# Substitutions in a minibinder against a nuclear transport factor 2 family protein

The target is a nuclear transport factor 2 family protein from Synechococcales.

Target sequence: MPNTLSEAADLFYAAGNKMLAGDCDPYAEIWSEGDDISHLGPTGNLCTGRKAVFEQFTRESGMGFDGTLVADDRRFVESSDMGYMVCMERTSGMTRAGEALRIDIRATTIFRKEAGHWRVVHHHTDRF

Starting binder: SDEYSPMTEEDYRFIKIIEGYIKIFAKNGLSGAVKHLEEMLEEFKKAKTAKEREFLRNMLIDDVNLFLMIIEQ

Predicted structure:
């Protein structure tokens, strides 16, 4: 389990890339179990609550993306029980249905410390 | 729900909307997107329950938005 925000962010993107490749299960350990989580994906859907957030991740995991997302230019702000990271999400060899995805995305990821471990409570993505 | 449910007027309107986007993507040379969306739309038409159609509806919307982003690149 991650002790630092940097480690939590590494695990978040590793689990996220597994989700894009079809395996949503690693995300269950990364996101808070609270019902106050939310996600705003690059297609504009705001998902609030754990049910809606993981229904969205289930759909995304079924879409059959190739390639990966990379978190670039990461910057962290940390308090005792909350923190966030801003970054640029960049595609690496990513395709969807044979179409190249070369979209840079701005991202903010919000973490909450729960039982000594950083968990994701919100992830916001936006296009330029 | 998991019960058989016939398509509604809203479902038929949704099909027409997706067909419109397929034409846009074809005009822009996105042949992979066209083939993929046509296949998903056939799965939508075959779906027997409202729950299956809602899942496919949301996937189709997500894909249309992603392919629109490609055109904007």
């Amino acid at each position: 389990m991650p002790n630092t925000l940097s480690e939590a962010a590494d695990l978040f993107y590793a689990a996220g890339n597994k989700m894009l490749a079809g395996d949503c299960d690693p995300y269950a350990e990364i996101w808070s179990e609270g019902d106050d989580i939310s996600h705003l994906g690059p297609t504009g859907n705001l998902c609030t609550g754990r049910k809606a957030v993981f229904e969205q991740f289930t759909r995304e995991s079924g879409m059959g993306f190739d390639g990966t997302l990379v978190a670039d230019d990461r910057r962290f702000v940390e308090s005792s029980d909350m923190g966030y990271m801003v970054c640029m999400e960049r595609t690496s060899g990513m395709t969807r249905a044979g179409e190249a995805l070369r979209i840079d995305i701005r991202a903010t990821t919000i973490f909450r410390k729960e039982a000594g471990h950083w968990r994701v409570v919100h992830h916001h993505t936006d296009r330029f | 729900s998991d019960e058989y449910s016939p398509m509604t007027e809203e479902d038929y309107r949704f099909i027409k909307i997706i067909e419109g986007y397929i034409k846009i993507f074809a005009k822009n040379g996105l042949s992979g997107a066209v083939k993929h969306l046509e296949e998903m739309l056939e799965e939508f038409k075959k779906a027997k329950t409202a729950k299956e159609r809602e899942f496919l509806r949301n996937m189709l919307i997500d894909d249309v938005n992603l392919f629109l982003m490609i055109i904007e690149q």

All structures and changes in binding described here came from calculation, not from experiment.

## The rim of the interface

The first candidate carried p.Asn58Gly in binder helix 3, where Asn58 rested against target Arg59. Predicted binding was essentially unchanged, and the starting design was kept. Glycine hardly reached Arg59, and binder Asp62 lost its hydrogen bond to target Asn45, suggesting that neither contact was essential alone.

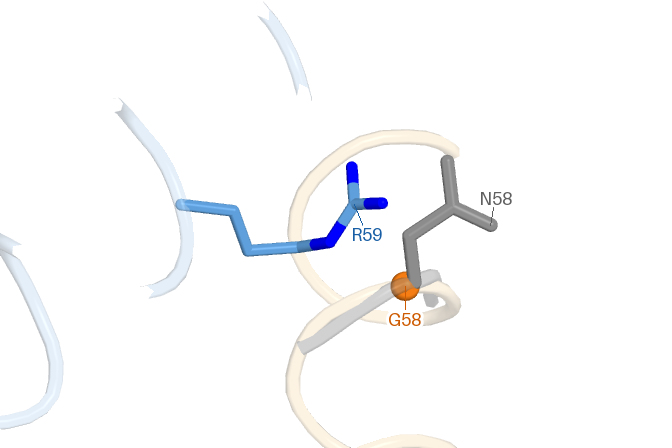
The p.Asn58Gly substitution near target Arg59, with the old side chain gray, the new one orange and target residues blue. Here and below, any dashes link polar atoms that lie close in one sampled model; the discussion ignores those that don't recur across predictions.

Next came p.Ser31Tyr/p.Ala33Lys/p.Phe67Gln. In helix 2, Ser31 and Ala33 made backbone hydrogen bonds to target Glu99, while Phe67 in helix 3 lay against target Arg96, Ala97 and Glu99. The candidate ranked lower. It had no reliable pose, so crowding near Glu99 and loss of the aromatic ring are only possible explanations.

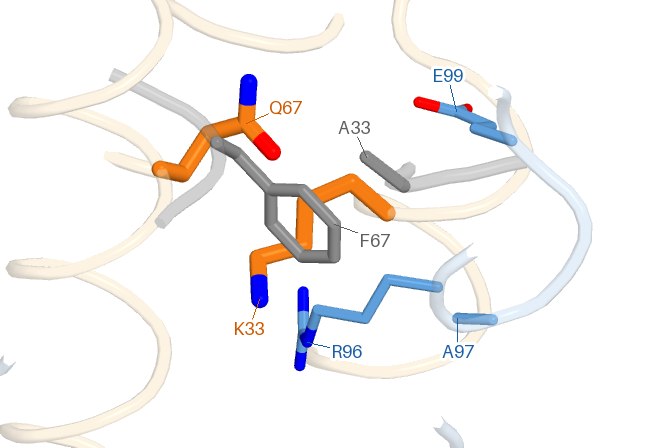
The p.Ala33Lys and p.Phe67Gln substitutions with target Arg96, Ala97 and Glu99.

In p.Leu30Asn/p.Asn58Trp/p.Glu72Phe, the original residues touched target Glu99, touched target Arg59 and formed a salt bridge with target Arg127, respectively. The calculation strongly disfavored this combination. The binder could not be placed with confidence, leaving the cause unresolved.

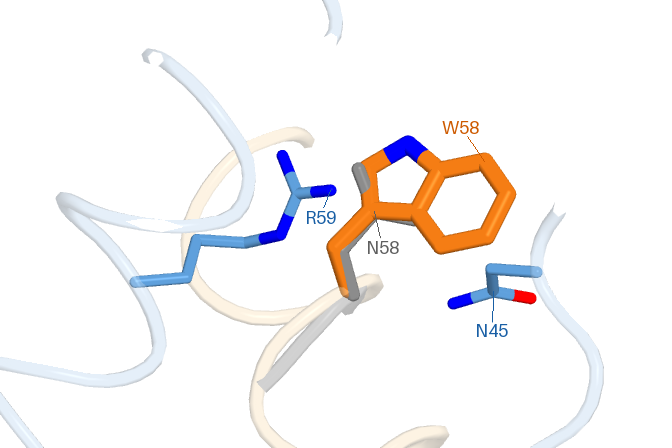
The p.Asn58Trp substitution with target Asn45 and Arg59.

The candidate p.Ala33Leu/p.Asp63Glu/p.Glu72Asp altered the alanine beside target Glu99 and the acids paired with target Arg96 and Arg127. Predicted binding was reduced. Leu33 kept the backbone bond and Glu63 its salt bridge, but the shorter Asp72 scarcely reached Arg127, and binder Gln73 let go of target Arg102. Weaker attachment of the binder's C-terminus may have contributed.

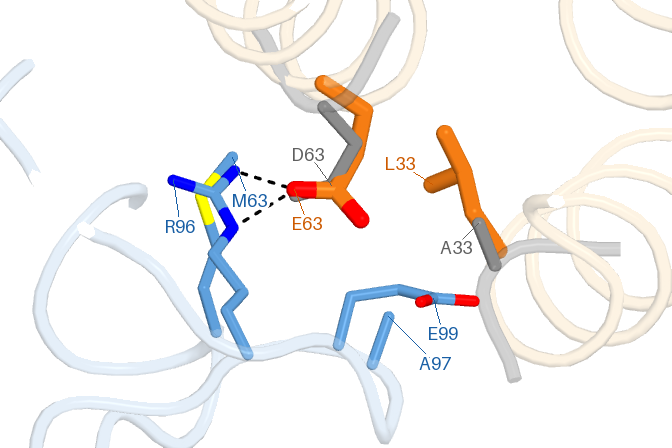
The p.Asp63Glu and p.Ala33Leu substitutions with target Met63, Arg96, Ala97 and Glu99.

## Along binder helix 3

With p.Phe55Trp/p.Asn58Leu/p.Met69Tyr, the first two substitutions replaced residues lying on target Arg59, and the third a methionine touching target Pro42, Ile103 and Arg127. This candidate ranked higher and became the best design so far. Trp55 spread across target Glu55, Thr58 and Arg59, Leu58 stayed on Arg59, and Tyr69 met Ile103 and Arg127. The broader indole plausibly covered more of the target helix, although no substitution can be credited individually.

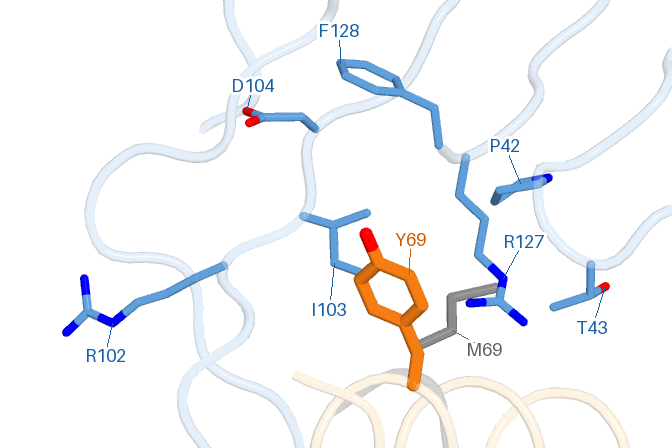
The p.Met69Tyr substitution with nearby target residues, including Pro42, Ile103 and Arg127.

Onto that design went p.Lys27Glu/p.Ser31Thr/p.Leu66Ile. Lys27 in helix 1 had no lasting target contact, Ser31 now only grazed target Glu99, and Leu66 sat on target Phe65 and Leu101. Predicted binding improved, and all three were carried forward. Glu27 still made no steady contact, Thr31 restored the backbone bond to Glu99, and Ile66 additionally reached target Arg96 and Phe128. Binder Tyr69 moved onto Leu101 and Phe128. Better nonpolar packing or the restored bond could explain the gain.

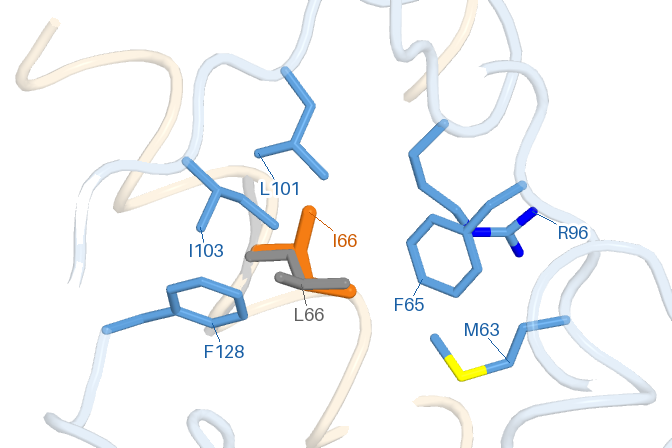
The p.Leu66Ile substitution among target residues including Phe65, Arg96, Leu101 and Phe128.

The single substitution p.Asn65Val replaced a polar residue that only brushed target Thr43, Arg127 and Phe128. It was favored by the calculation and joined the best design so far. Val65 settled against Thr43 and Phe128, and binder Ile66 also gained contact with Thr43. A compact hydrocarbon probably suited this surface better than an amide, which is costly to remove from water without a bonding partner.

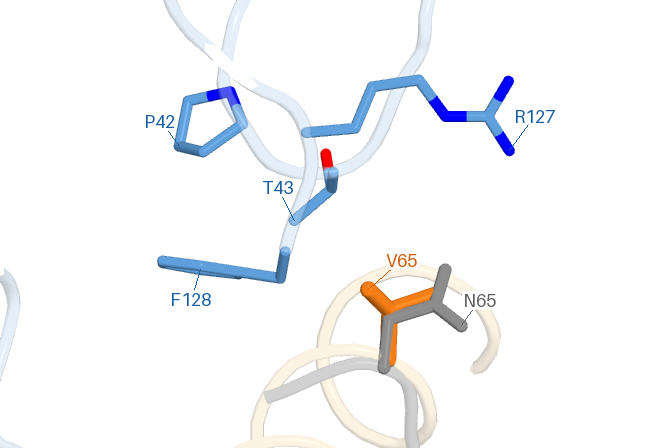
The p.Asn65Val substitution with target Pro42, Thr43, Arg127 and Phe128.

Then p.His36Gln/p.Val65Asp/p.Ile70Phe changed that valine, the histidine hydrogen-bonded to target Arg96, and the isoleucine against target Glu99 and Leu101. The candidate ranked far lower and yielded no dependable pose. A charge beside target Phe128 may have been costly, but the other substitutions could also have been responsible.

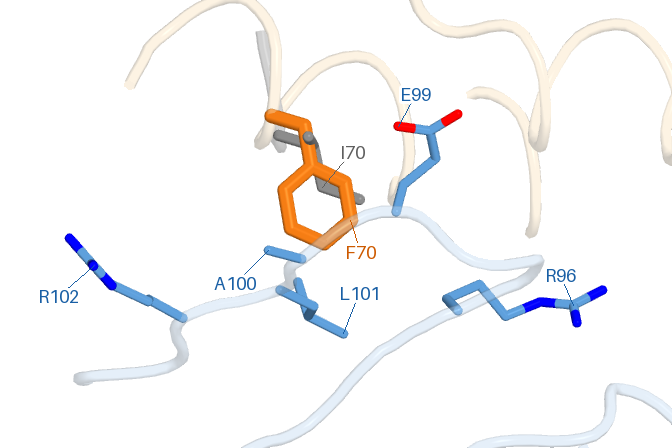
The p.Ile70Phe substitution, overlaid on the earlier pose, near target Glu99 and Leu101.

## The start of binder helix 2

The substitution p.Gly32Lys added a side chain where only the backbone had bonded to target Glu99. Predicted binding was reduced. Lys32 kept that bond and touched target Gly98 and Glu99 without forming a salt bridge. Binder Val65 and Ile66 both left target Phe128, so the added bulk may have shifted the binder off its nonpolar contacts.

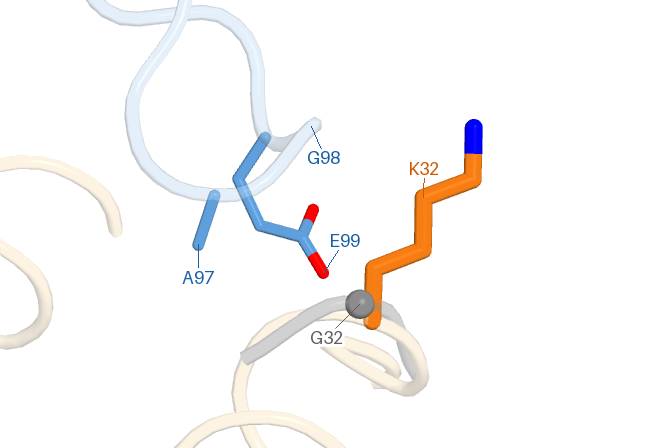
The p.Gly32Lys substitution with target Ala97, Gly98 and Glu99.

Next door, p.Ala33Arg replaced another residue whose backbone bonded to target Glu99. The calculation strongly disfavored it and gave no trustworthy pose. Since lysine and leucine here had also appeared in lower-ranked candidates, limited space probably mattered more than attraction to the nearby acid.

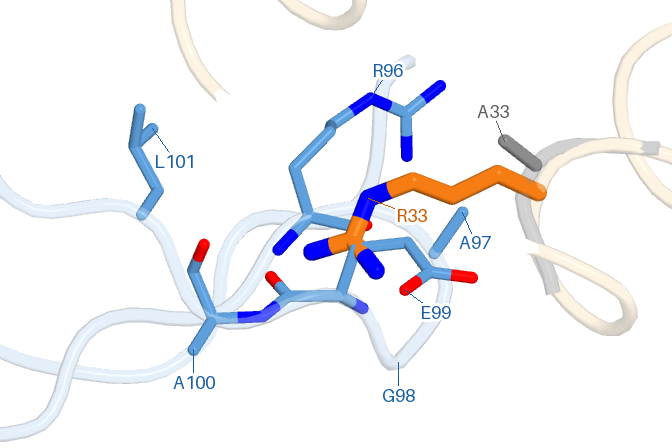
The p.Ala33Arg substitution, overlaid on the earlier pose, beside target Arg96 through Leu101.

## The polar contacts and their neighbors

In p.Leu30Asp/p.His36Ile/p.Asp62Asn, Leu30 had touched target Glu99, His36 had bonded to target Arg96, and Asp62 had hydrogen-bonded to target Thr43, Asn45 and Gln56. Predicted binding was greatly reduced, with no credible pose. Placing an acid near Glu99 and removing the histidine's polar ring were both plausible liabilities.

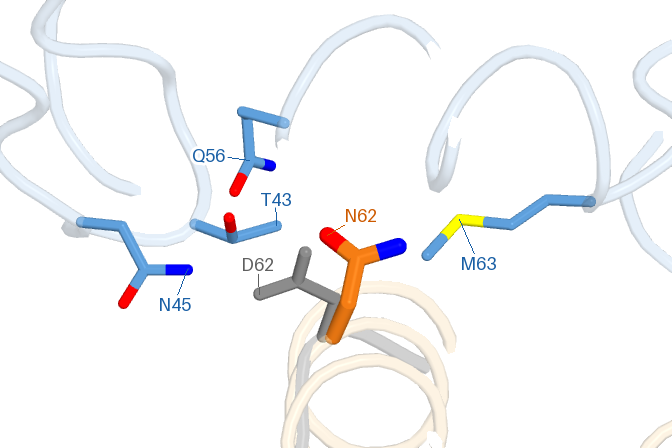
The p.Asp62Asn substitution, overlaid on the earlier pose, with target Thr43, Asn45, Gln56 and Met63.

The combination p.Leu30Asn/p.Asp63Leu/p.Phe67Tyr altered the leucine on target Glu99, the acid paired with target Arg96, and the ring against Arg96 and target Ala97. It ranked much lower. Its placement was uncertain, but leucine could not have preserved the salt bridge, which is one possible cause.

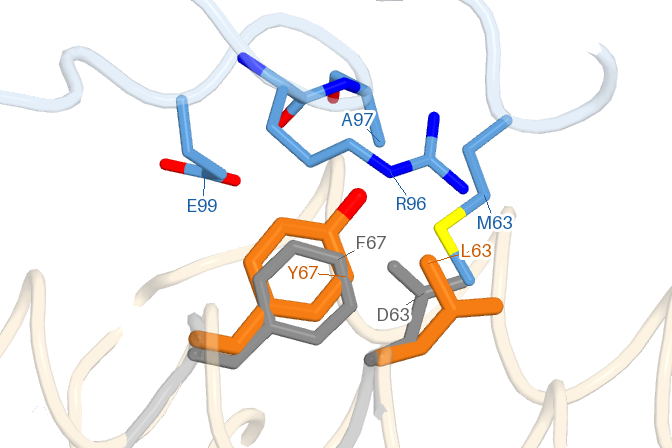
The p.Asp63Leu and p.Phe67Tyr substitutions, overlaid on the earlier pose, near target Arg96 and Ala97.

The candidate p.Leu30Phe/p.Asp63Glu/p.Gln73Leu revisited the first two of those sites and replaced the glutamine bonded to the backbone of target Arg102. It was heavily disfavored by the calculation. Phe30 still touched target Glu99 and Glu63 still paired with target Arg96, but Leu73 made no lasting contact, and binder Thr31 lost its bond to Glu99. Losing these hydrogen bonds may have outweighed the retained charge pair.

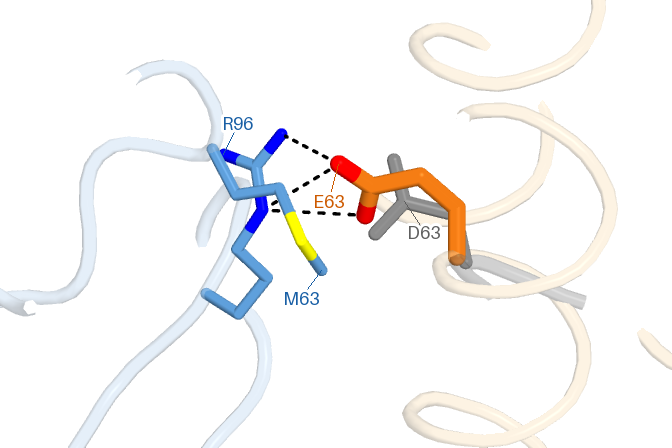
The p.Asp63Glu substitution with target Met63 and Arg96.

For p.Leu30Met/p.Asp62Asn/p.Tyr69Gln, the contacts at stake were Leu30 on target Glu99, the hydrogen bonds of Asp62, and Tyr69 on target Leu101, Phe128 and the Arg102 backbone. Predicted binding fell sharply. Met30 stayed on Glu99, Asn62 only touched target Met63, and Gln69 turned to bond with target Arg127. That bond apparently could not replace the lost polar network and aromatic packing.

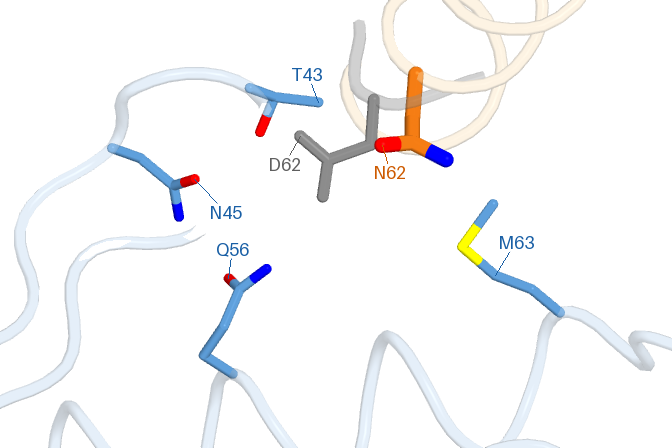
The p.Asp62Asn substitution with target Thr43, Asn45, Gln56 and Met63.

With p.Leu30Tyr/p.His36Glu/p.Trp55Ser, the replaced residues had met target Glu99, Arg96 and Ala97, and Glu55, Thr58 and Arg59, respectively. This candidate ranked far lower. Tyr30 remained on Glu99 and Glu36 gained a salt bridge to Arg96, but Ser55 hardly reached Arg59, and binder residues 31 to 33 lost their backbone bonds to Glu99. These losses likely exceeded the value of the new charge pair.

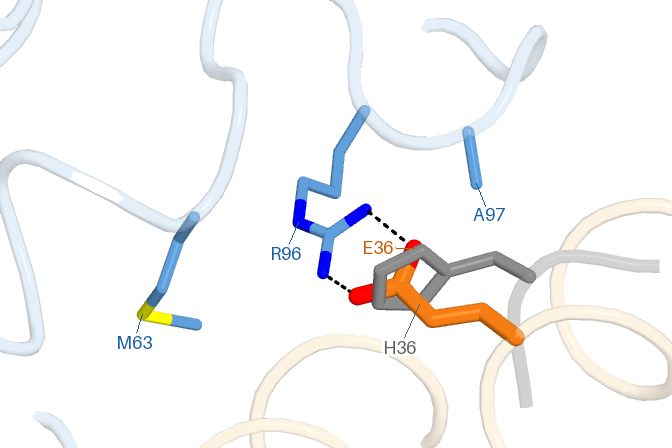
The p.His36Glu substitution with target Met63, Arg96 and Ala97.

In p.Ile18Val/p.Asp62Met/p.Tyr69Met, Ile18 in helix 1 had no steady target contact, whereas Asp62 held its polar network and Tyr69 covered target Leu101 and Phe128. The calculation disfavored the set. Val18 stayed clear of the target, Met62 lay on target Thr43, Arg59 and Met63, and Met69 shifted to target Pro42, Ile103 and Arg127. This packing seemingly failed to offset the missing hydrogen bonds and Phe128 contacts.

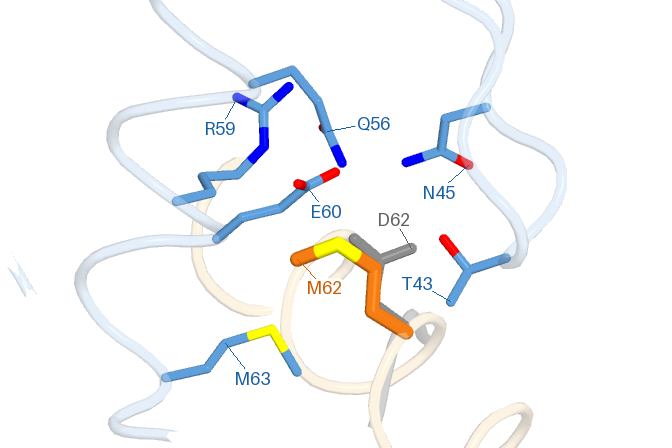
The p.Asp62Met substitution among target residues including Thr43, Arg59 and Met63.

On its own, p.Asp62Glu lengthened the acid bonded to target Thr43, Asn45 and Gln56. Predicted binding was greatly reduced. Glu62 kept only the Gln56 bond and remained near the like charge of target Glu60, while binder Val65 and Ile66 left target Phe128. The extra methylene probably misplaced the carboxylate and disturbed the neighboring packing.

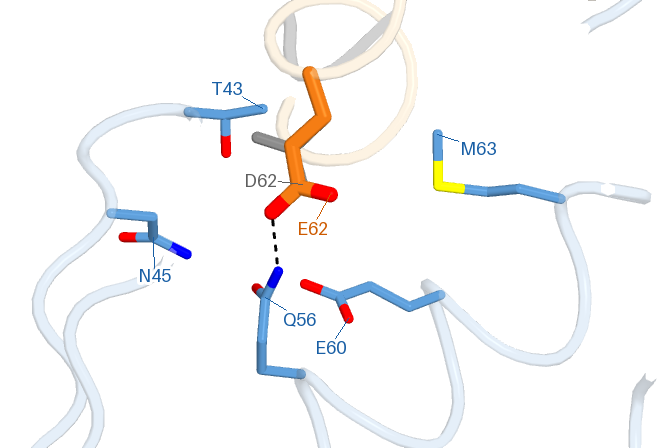
The p.Asp62Glu substitution with target Thr43, Asn45, Gln56, Glu60 and Met63.

## The interface as a whole

The best design overall carried p.Lys27Glu/p.Ser31Thr/p.Phe55Trp/p.Asn58Leu/p.Asn65Val/p.Leu66Ile/p.Met69Tyr. It ranked far higher than the start, with a confidently predicted interface.

Final binder: SDEYSPMTEEDYRFIKIIEGYIKIFAENGLTGAVKHLEEMLEEFKKAKTAKEREWLRLMLIDDVVIFLYIIEQ

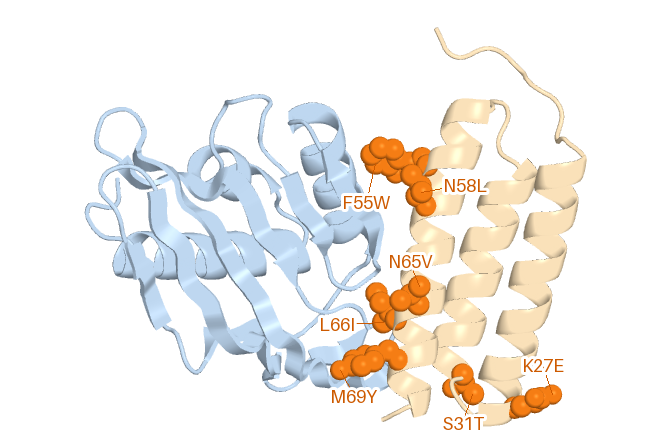
The final complex, with the target pale blue, the binder pale orange and side chains that differ from the start as orange spheres.

The predictions favor a largely nonpolar face on binder helix 3. Val65, Ile66, Tyr69 and Ile70 cover target Thr43, Phe65, Leu101 and Phe128, while Trp55, Leu58 and Met59 lie on target Arg59. Among the retained substitutions, only valine at 65 was shown to help independently.

Around this face, the predictions favor precisely placed polar groups: a short acid at binder position 62 for target Thr43, Asn45 and Gln56, and small residues at 32 and 33, whose backbones join that of Thr31 in bonding to target Glu99. They also support keeping binder His36, Asp63 and Phe67 against target Arg96, and binder Gln73 at target Arg102, although these were changed only in combinations. They argue against long, basic side chains at binder positions 32 and 33, a longer acid at 62, and changes that pull helix 3 away from target Phe128.